# A nanobody against a YCII-related protein, side chain by side chain

## The starting design

The starting design was a 118-residue nanobody modelled against a YCII-related domain-containing protein from a Bacteroidota bacterium. It sat mostly on two target loops, with CDR3 reaching over to a helix. All structures were computed, and so was every verdict on whether binding rose, fell or held; nothing was measured.

Target: MPHFLYLIKPVNDWSTGNFTEEEGRLMGEHFAYLKQKFDEGKVMMVGPCVDTTMGIGILETDTPEEAEEIGNNDPAVKAGIVTLEIKDYRVSLWRNSK

Starting nanobody: QVQLQESGGGLVQPGGSLRLSCAASGSDFIISSMGWYRQVPGKERELVATIKRSGETHFADSARGRFTISRGNAKNTVYLQMNNLKPEDTAVYYCWSLHFTKVPSSTWGQGTQVTVSS

Structure prediction before any mutation:
């Protein structure tokens, strides 16, 4: 099953008080969107770097085109508050939790 | 839901010093950045200083050289040391945080009054 790196970076530097209510709302929509894709089995993981410089995820989709479509429909990407990169990704190690 | 509790404001003479403190509390959160803004009635809230989780700091021009900002080892506390205070520093000082629960969020404290008068 193909995997893809899902990399987003904020357009603005949020760390100096430049985080708006609108950006907060859009990041909430972004989370809800990716949660839906996670429940559909399309997202293996997502999370932010705590320094707010980037967020990463690992997608599992049938095709690279499907991965790009997921990324391009992300509300935060569509609103232009984050940039997006989708890259082919090889999972070499993955620790299952039991 | 992060809550911020400020302390350390008060009345001080010109040339004096104050140390403001702010503690963040809540469940399942991590601080990315904290800092201080201030507001004089009838004016917009303005940046004073911020500090990142890394320790990197940023100051407004009006605070540079007189104020310092630091993070406490309690993880979720920020301090503003204000020296050589001037009447122009009189304002309500608000603590601010940028933090994560599941998403990035920000919140403001209720504010603490700093009054510099002779």
């Amino acid at each position: 099953m193909p995997h893809f790196l899902y990399l987003i970076k904020p357009v603005n530097d949020w760390s100096t008080g430049n985080f708006t209510e609108e950006e907060g709302r859009l990041m909430g929509e972004h989370f809800a969107y990716l949660k839906q894709k996670f429940d559909e089995g399309k997202v293996m993981m997502v999370g932010p770097c705590v320094d707010t410089t980037m967020g990463i995820g690992i997608l599992e989709t049938d095709t690279p085109e499907e991965a790009e479509e997921i990324g391009n429909n992300d509300p935060a990407v569509k609103a232009g508050i984050v940039t997006l990169e989708i890259k082919d990704y090889r999972v070499s190690l993955w620790r299952n939790s039991k | 839901q992060v809550q911020l509790q400020e302390s350390g404001g008060g009345l001080v003479q010109p040339g004096g010093s104050l140390r403001l403190s702010c503690a963040a509390s809540g469940s399942d959160f991590i601080i990315s950045s904290m800092g201080w803004y201030r507001q004089v009635p009838g004016k917009e809230r303005e940046l004073v200083a911020t500090i990142k989780r890394s320790g990197e700091t940023h100051f407004a021009d009006s605070a540079r050289g007189r104020f310092t900002i630091s993070r406490g080892n309690a993880k979720n506390t920020v301090y503003l040391q204000m020296n050589n205070l001037k009447p122009e520093d009189t304002a309500v000082y608000y603590c601010w945080s940028l933090h994560f629960t599941k998403v990035p969020s920000s919140t403001w404290g209720q504010g603490t009054q700093v009054t510099v008068s002779s």

Numbering runs sequentially along each chain, without an antibody scheme.

On the target's W14–F19 loop, binder S33 and framework Y37 hydrogen-bonded to the backbone of S15 and T16, respectively, with CDR2 and W96 alongside. Binder I30, S32 and R53 gathered around target V50 in the second loop. Further along CDR3, L98, F100, K102, V103 and P104 covered a largely hydrophobic surface formed by target W14, F19, M27, F31, P48, V50 and T52.

Each round mutated the binder and was compared with the reference, the best design up to then.

## CDR3 and CDR1 across the target face

Round 1 introduced K102P+S106A, and predicted affinity was essentially unchanged. Proline lay against target F31 as lysine had, suggesting that this contact did not need a positive charge. A106 rested on target F19, which serine had only grazed, but the pair brought no net benefit.

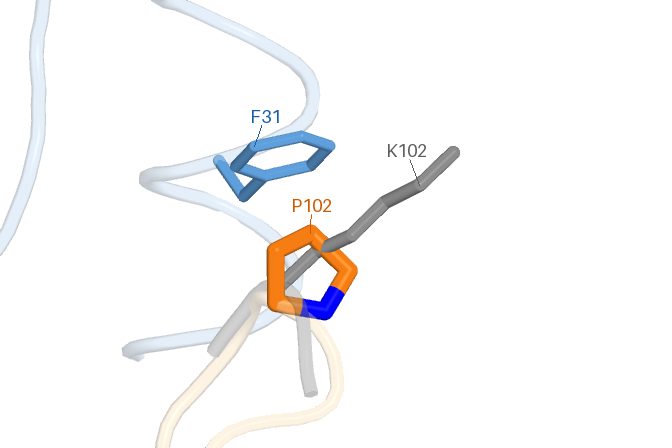
K102P beside target F31, with the old side chain in gray, the new one in orange and target residues in blue. Here and below, any dashes link polar atoms that lie close in one sampled model; the text follows the consensus of the predictions, so the two can differ.

In round 2, S33E+S105F decreased predicted affinity sharply. The variant could not be placed reliably on the target, so its contacts were unknown. Binder S33 had hydrogen-bonded to the backbone of target S15, while S105 had just brushed target F19. A long, charged glutamate may have fitted poorly so near the loop, though the bulky phenylalanine could also have been responsible.

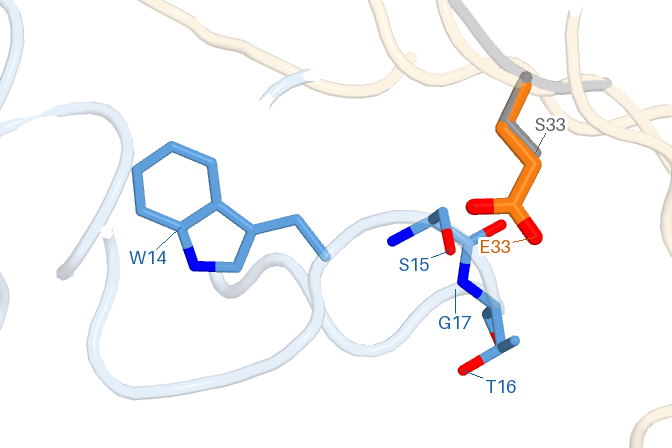
S33E near target W14, S15, T16 and G17, with the variant laid onto the earlier design's pose.

Round 3 tested F100Y alone, and predicted affinity held steady. Both rings in this CDR3 position lay across target P48, V50 and T52. The ring apparently supplied the contact, with room left for a hydroxyl.

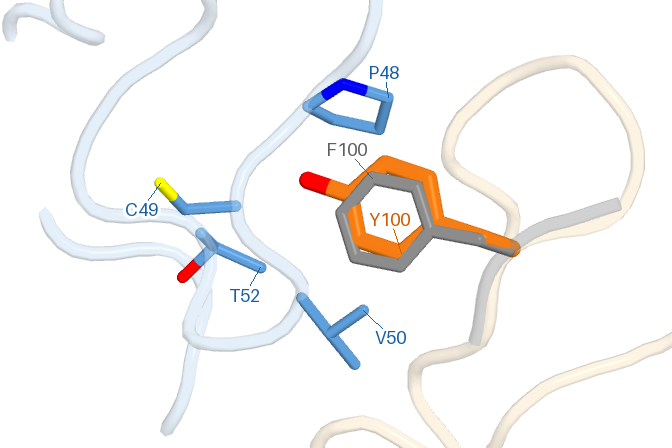
F100Y with target P48, C49, V50 and T52.

Combining F100Y+K102P in round 4 also left predicted affinity about level. The tyrosine kept the phenylalanine's three partners, and proline again took lysine's place on target F31. The starting design remained the reference.

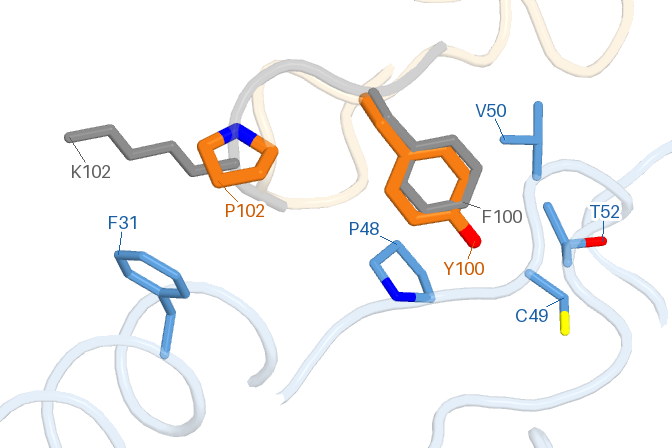
F100Y and K102P with target F31, P48, C49, V50 and T52.

## CDR1 and CDR2 at the two target loops

Round 5 brought S32F+S33N+R53Q and a large decrease in predicted affinity. No dependable pose emerged. In the reference, binder S32 and S33 had hydrogen-bonded to the backbone of target V50 and S15, and binder R53 had leaned on V50. Enlarging both serines may have crowded a close approach, but the three mutations could not be separated.

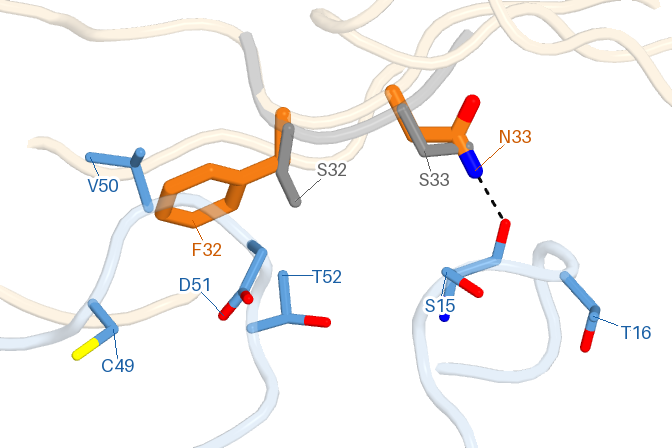
S32F and S33N with target S15, T16, C49, V50, D51 and T52.

With T50N+S106E in round 6, predicted affinity decreased steeply. In CDR2, position 50 traded its contact with target T16 for a hydrogen bond to the backbone of target S15, and binder W96 lost T16 as well. E106 settled against target F19. Placing a carboxylate beside an aromatic ring can cost favorable contact with water, so either that or the disturbance around T16 may have outweighed the new bond.

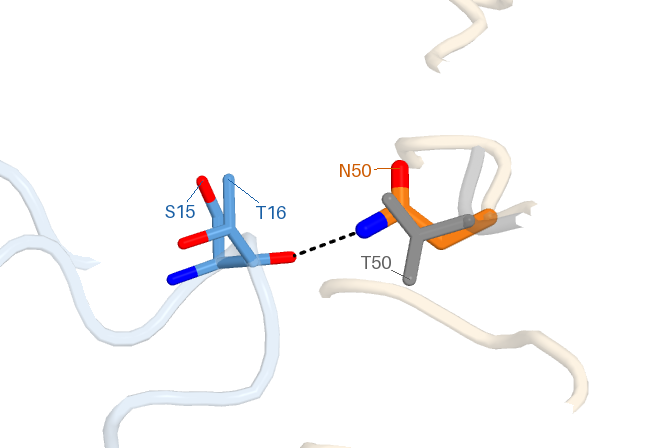
T50N beside target S15 and T16.

## CDR3 along the W14–F19 loop

Round 7 tried S106Y by itself, and predicted affinity decreased. Where serine had hardly reached target F19, tyrosine lay against both G17 and F19 and hydrogen-bonded to the G17 backbone. Elsewhere, however, binder S33 lost its close fit with target S15. The large ring may have shifted how the loop sat, gaining locally at the expense of the wider interface.

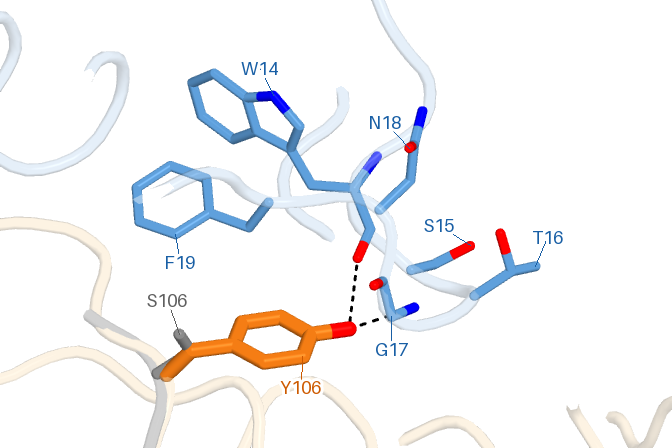
S106Y along target W14, S15, T16, G17, N18 and F19.

Predicted affinity also decreased in round 8, with I30L+S106Y. In CDR1, leucine touched target V50 as isoleucine had. Y106 made the same contacts as in round 7, and binder Y37 added a hydrogen bond to the backbone of target G17. Yet the fit of binder S33 against target S15 was lost again, consistent with the same displacement.

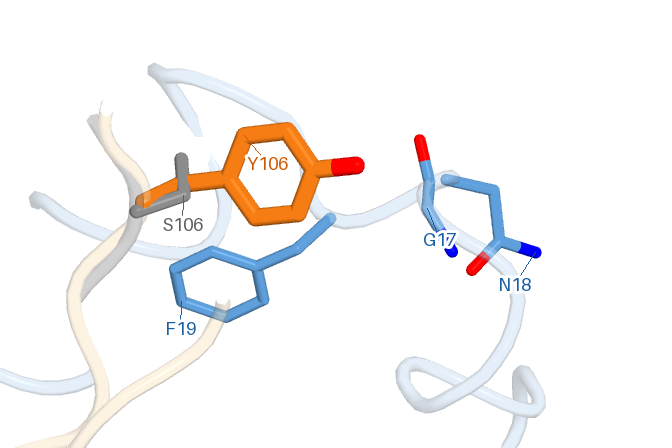
S106Y with target G17, N18 and F19.

Round 9 made the single mutation L98F, and predicted affinity increased. Leucine had touched target W14, F19 and T52; phenylalanine kept the two aromatic partners and met target T53 in place of T52. A broader, flatter side chain probably filled the space beside those rings better. This variant became the reference, carrying F98 forward.

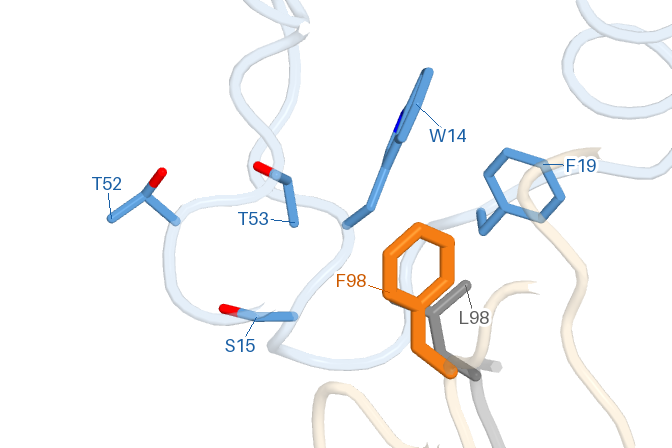
L98F among target W14, S15, F19, T52 and T53.

## The CDR3 tip and the target helix

In round 10, R53K+P104F produced a large decrease in predicted affinity. Binder R53 had rested on target V50 and D51, whereas lysine only skimmed V50. Binder P104 had nestled among target W14, F19 and M27; phenylalanine kept W14 but turned toward P48 and T52, and binder F100 lost target V50. Proline restricts the backbone, so its removal may have reshaped CDR3, although the lost arginine contacts could also have mattered.

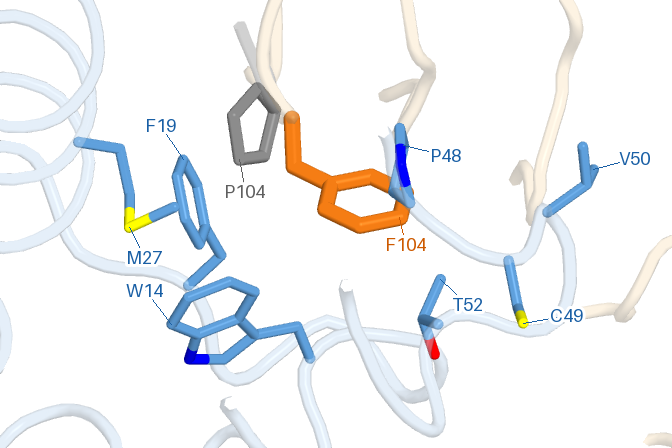
P104F with target W14, F19, M27, P48, C49, V50 and T52.

K102D, in round 11, made no appreciable difference to predicted affinity. Aspartate touched target F31 just as lysine had, despite the reversed charge. Binder H58 picked up target T16, while binder S106 lost a contact it had made with target F19 in this reference. K102 was retained.

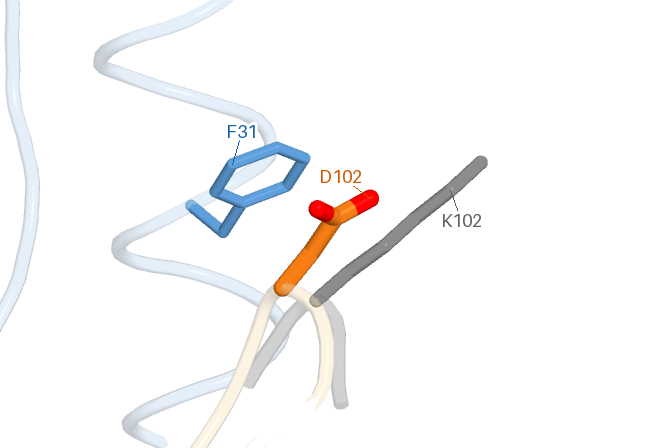
K102D beside target F31.

## The centre of the interface and its flanks

Round 12 paired T50S+F100Y, and predicted affinity increased. At binder position 50, threonine and serine both made only glancing contact with target S15 and T16. Y100 kept target P48 and V50 and reached T52, which F100 had not done in this reference. Since F100Y had been neutral in the starting design, the gain could have come from the smaller serine, from tyrosine working alongside F98, or from both. Both mutations entered the reference.

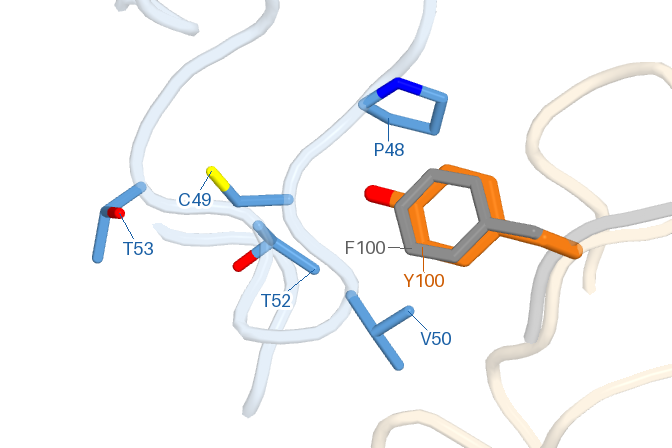
F100Y with target P48, C49, V50, T52 and T53.

In round 13, S32A+S33A+S106L increased predicted affinity. The alanines gave up the serines' hydrogen bonds to the target backbone but stayed against target V50 and S15, so those bonds were dispensable in this combination. L106 kept serine's contact with target F19 and extended to G17. Leucine plausibly covered the loop without the rigid bulk of a ring, though no mutation here was tested alone. All three were carried forward.

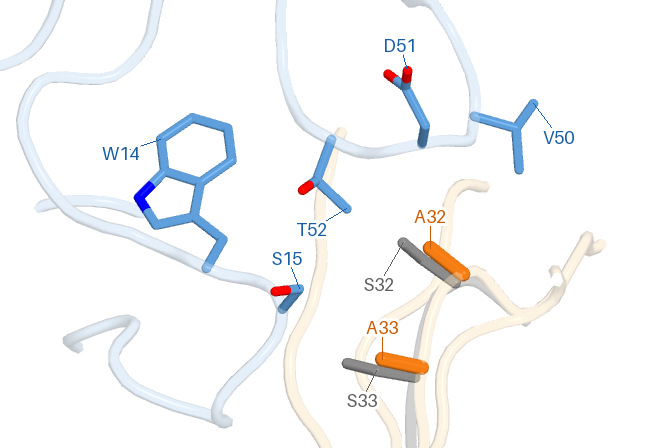
S32A and S33A with target W14, S15, V50, D51 and T52.

## CDR3 around target F31 and F19

Round 14 introduced K102E+L106F, and predicted affinity decreased sharply. Glutamate still touched target F31, phenylalanine kept leucine's partners, target G17 and F19, and binder Y37 gained a hydrogen bond to the G17 backbone. These contacts did not explain the loss. Given the tolerance for aspartate at 102 and the results with tyrosine at 106, the ring was the likelier cause, though this remained an inference.

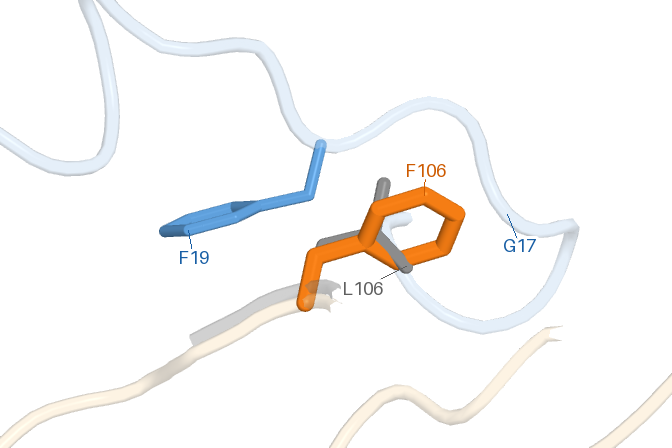
L106F beside target G17 and F19.

Predicted affinity was about the same after K102R in round 15. Arginine preserved both the positive charge and the contact with target F31, adding to the evidence that this position was permissive. The reference kept its lysine.

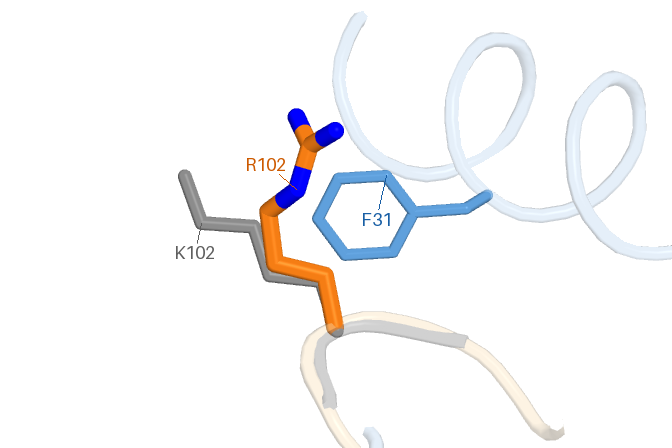
K102R beside target F31.

Round 16 combined E56D+F98L+L106S, and the decrease in predicted affinity was large. Position 56 in CDR2 had no lasting target contact with either residue. L98 kept target W14 and F19 but lost T52, and S106 kept F19 but lost G17; binder W96 gained target S15. Shrinking two side chains on the same loop probably left it poorly covered, in line with the preference for F98 in round 9.

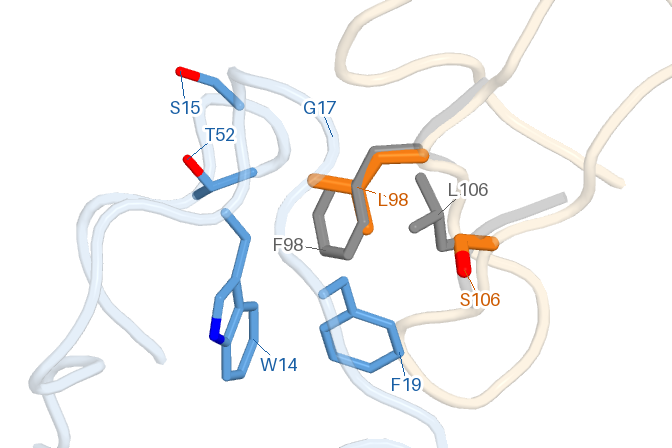
F98L and L106S with target W14, S15, G17, F19 and T52.

## The final design

The best design overall came from round 13 and carried S32A+S33A+T50S+L98F+F100Y+S106L. Its predicted affinity was far above that of the start, and its interface was modelled with confidence.

Final nanobody: QVQLQESGGGLVQPGGSLRLSCAASGSDFIIAAMGWYRQVPGKERELVASIKRSGETHFADSARGRFTISRGNAKNTVYLQMNNLKPEDTAVYYCWSFHYTKVPSLTWGQGTQVTVSS

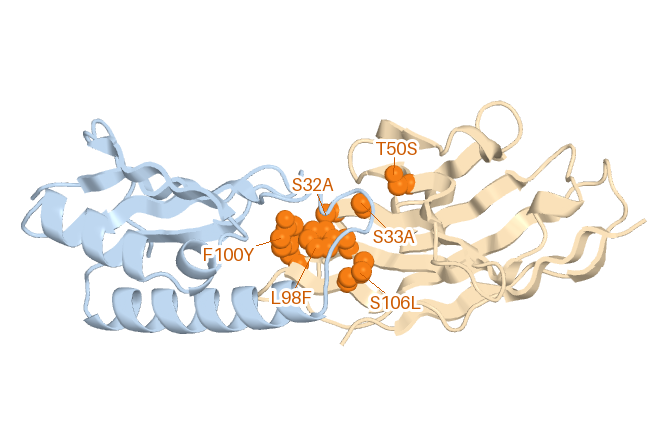
The whole final complex, with the target in pale blue, the binder in pale orange and side chains that differ from the start as orange spheres.

## What this target wants from a binder

The predictions favored close, mostly nonpolar coverage by CDR3. Phenylalanine at binder 98, against target W14 and F19, was the one gain traced to a single mutation. The best design also had an aromatic ring at 100 over target P48 and V50, proline at 104 among target W14, F19 and M27, and leucine at 106 over target G17 and F19. Binder K102 and V103 met target F31, where proline, aspartate or arginine at 102 served about as well as lysine.

Around that core, the predictions favored small residues at binder 32, 33 and 50. Binder I30 stayed on target V50, while Y37, K52 and W96 held the target's S15–G17 stretch, with Y37 hydrogen-bonded to the T16 backbone.

The clearest thing to avoid was an aromatic ring at binder 106. Larger residues at 32 or 33, T50N, S106E, S105F and R53K+P104F also accompanied large predicted losses, though only in combinations. Extra hydrogen bonds were a poor guide, since several variants gained one and still lost predicted affinity.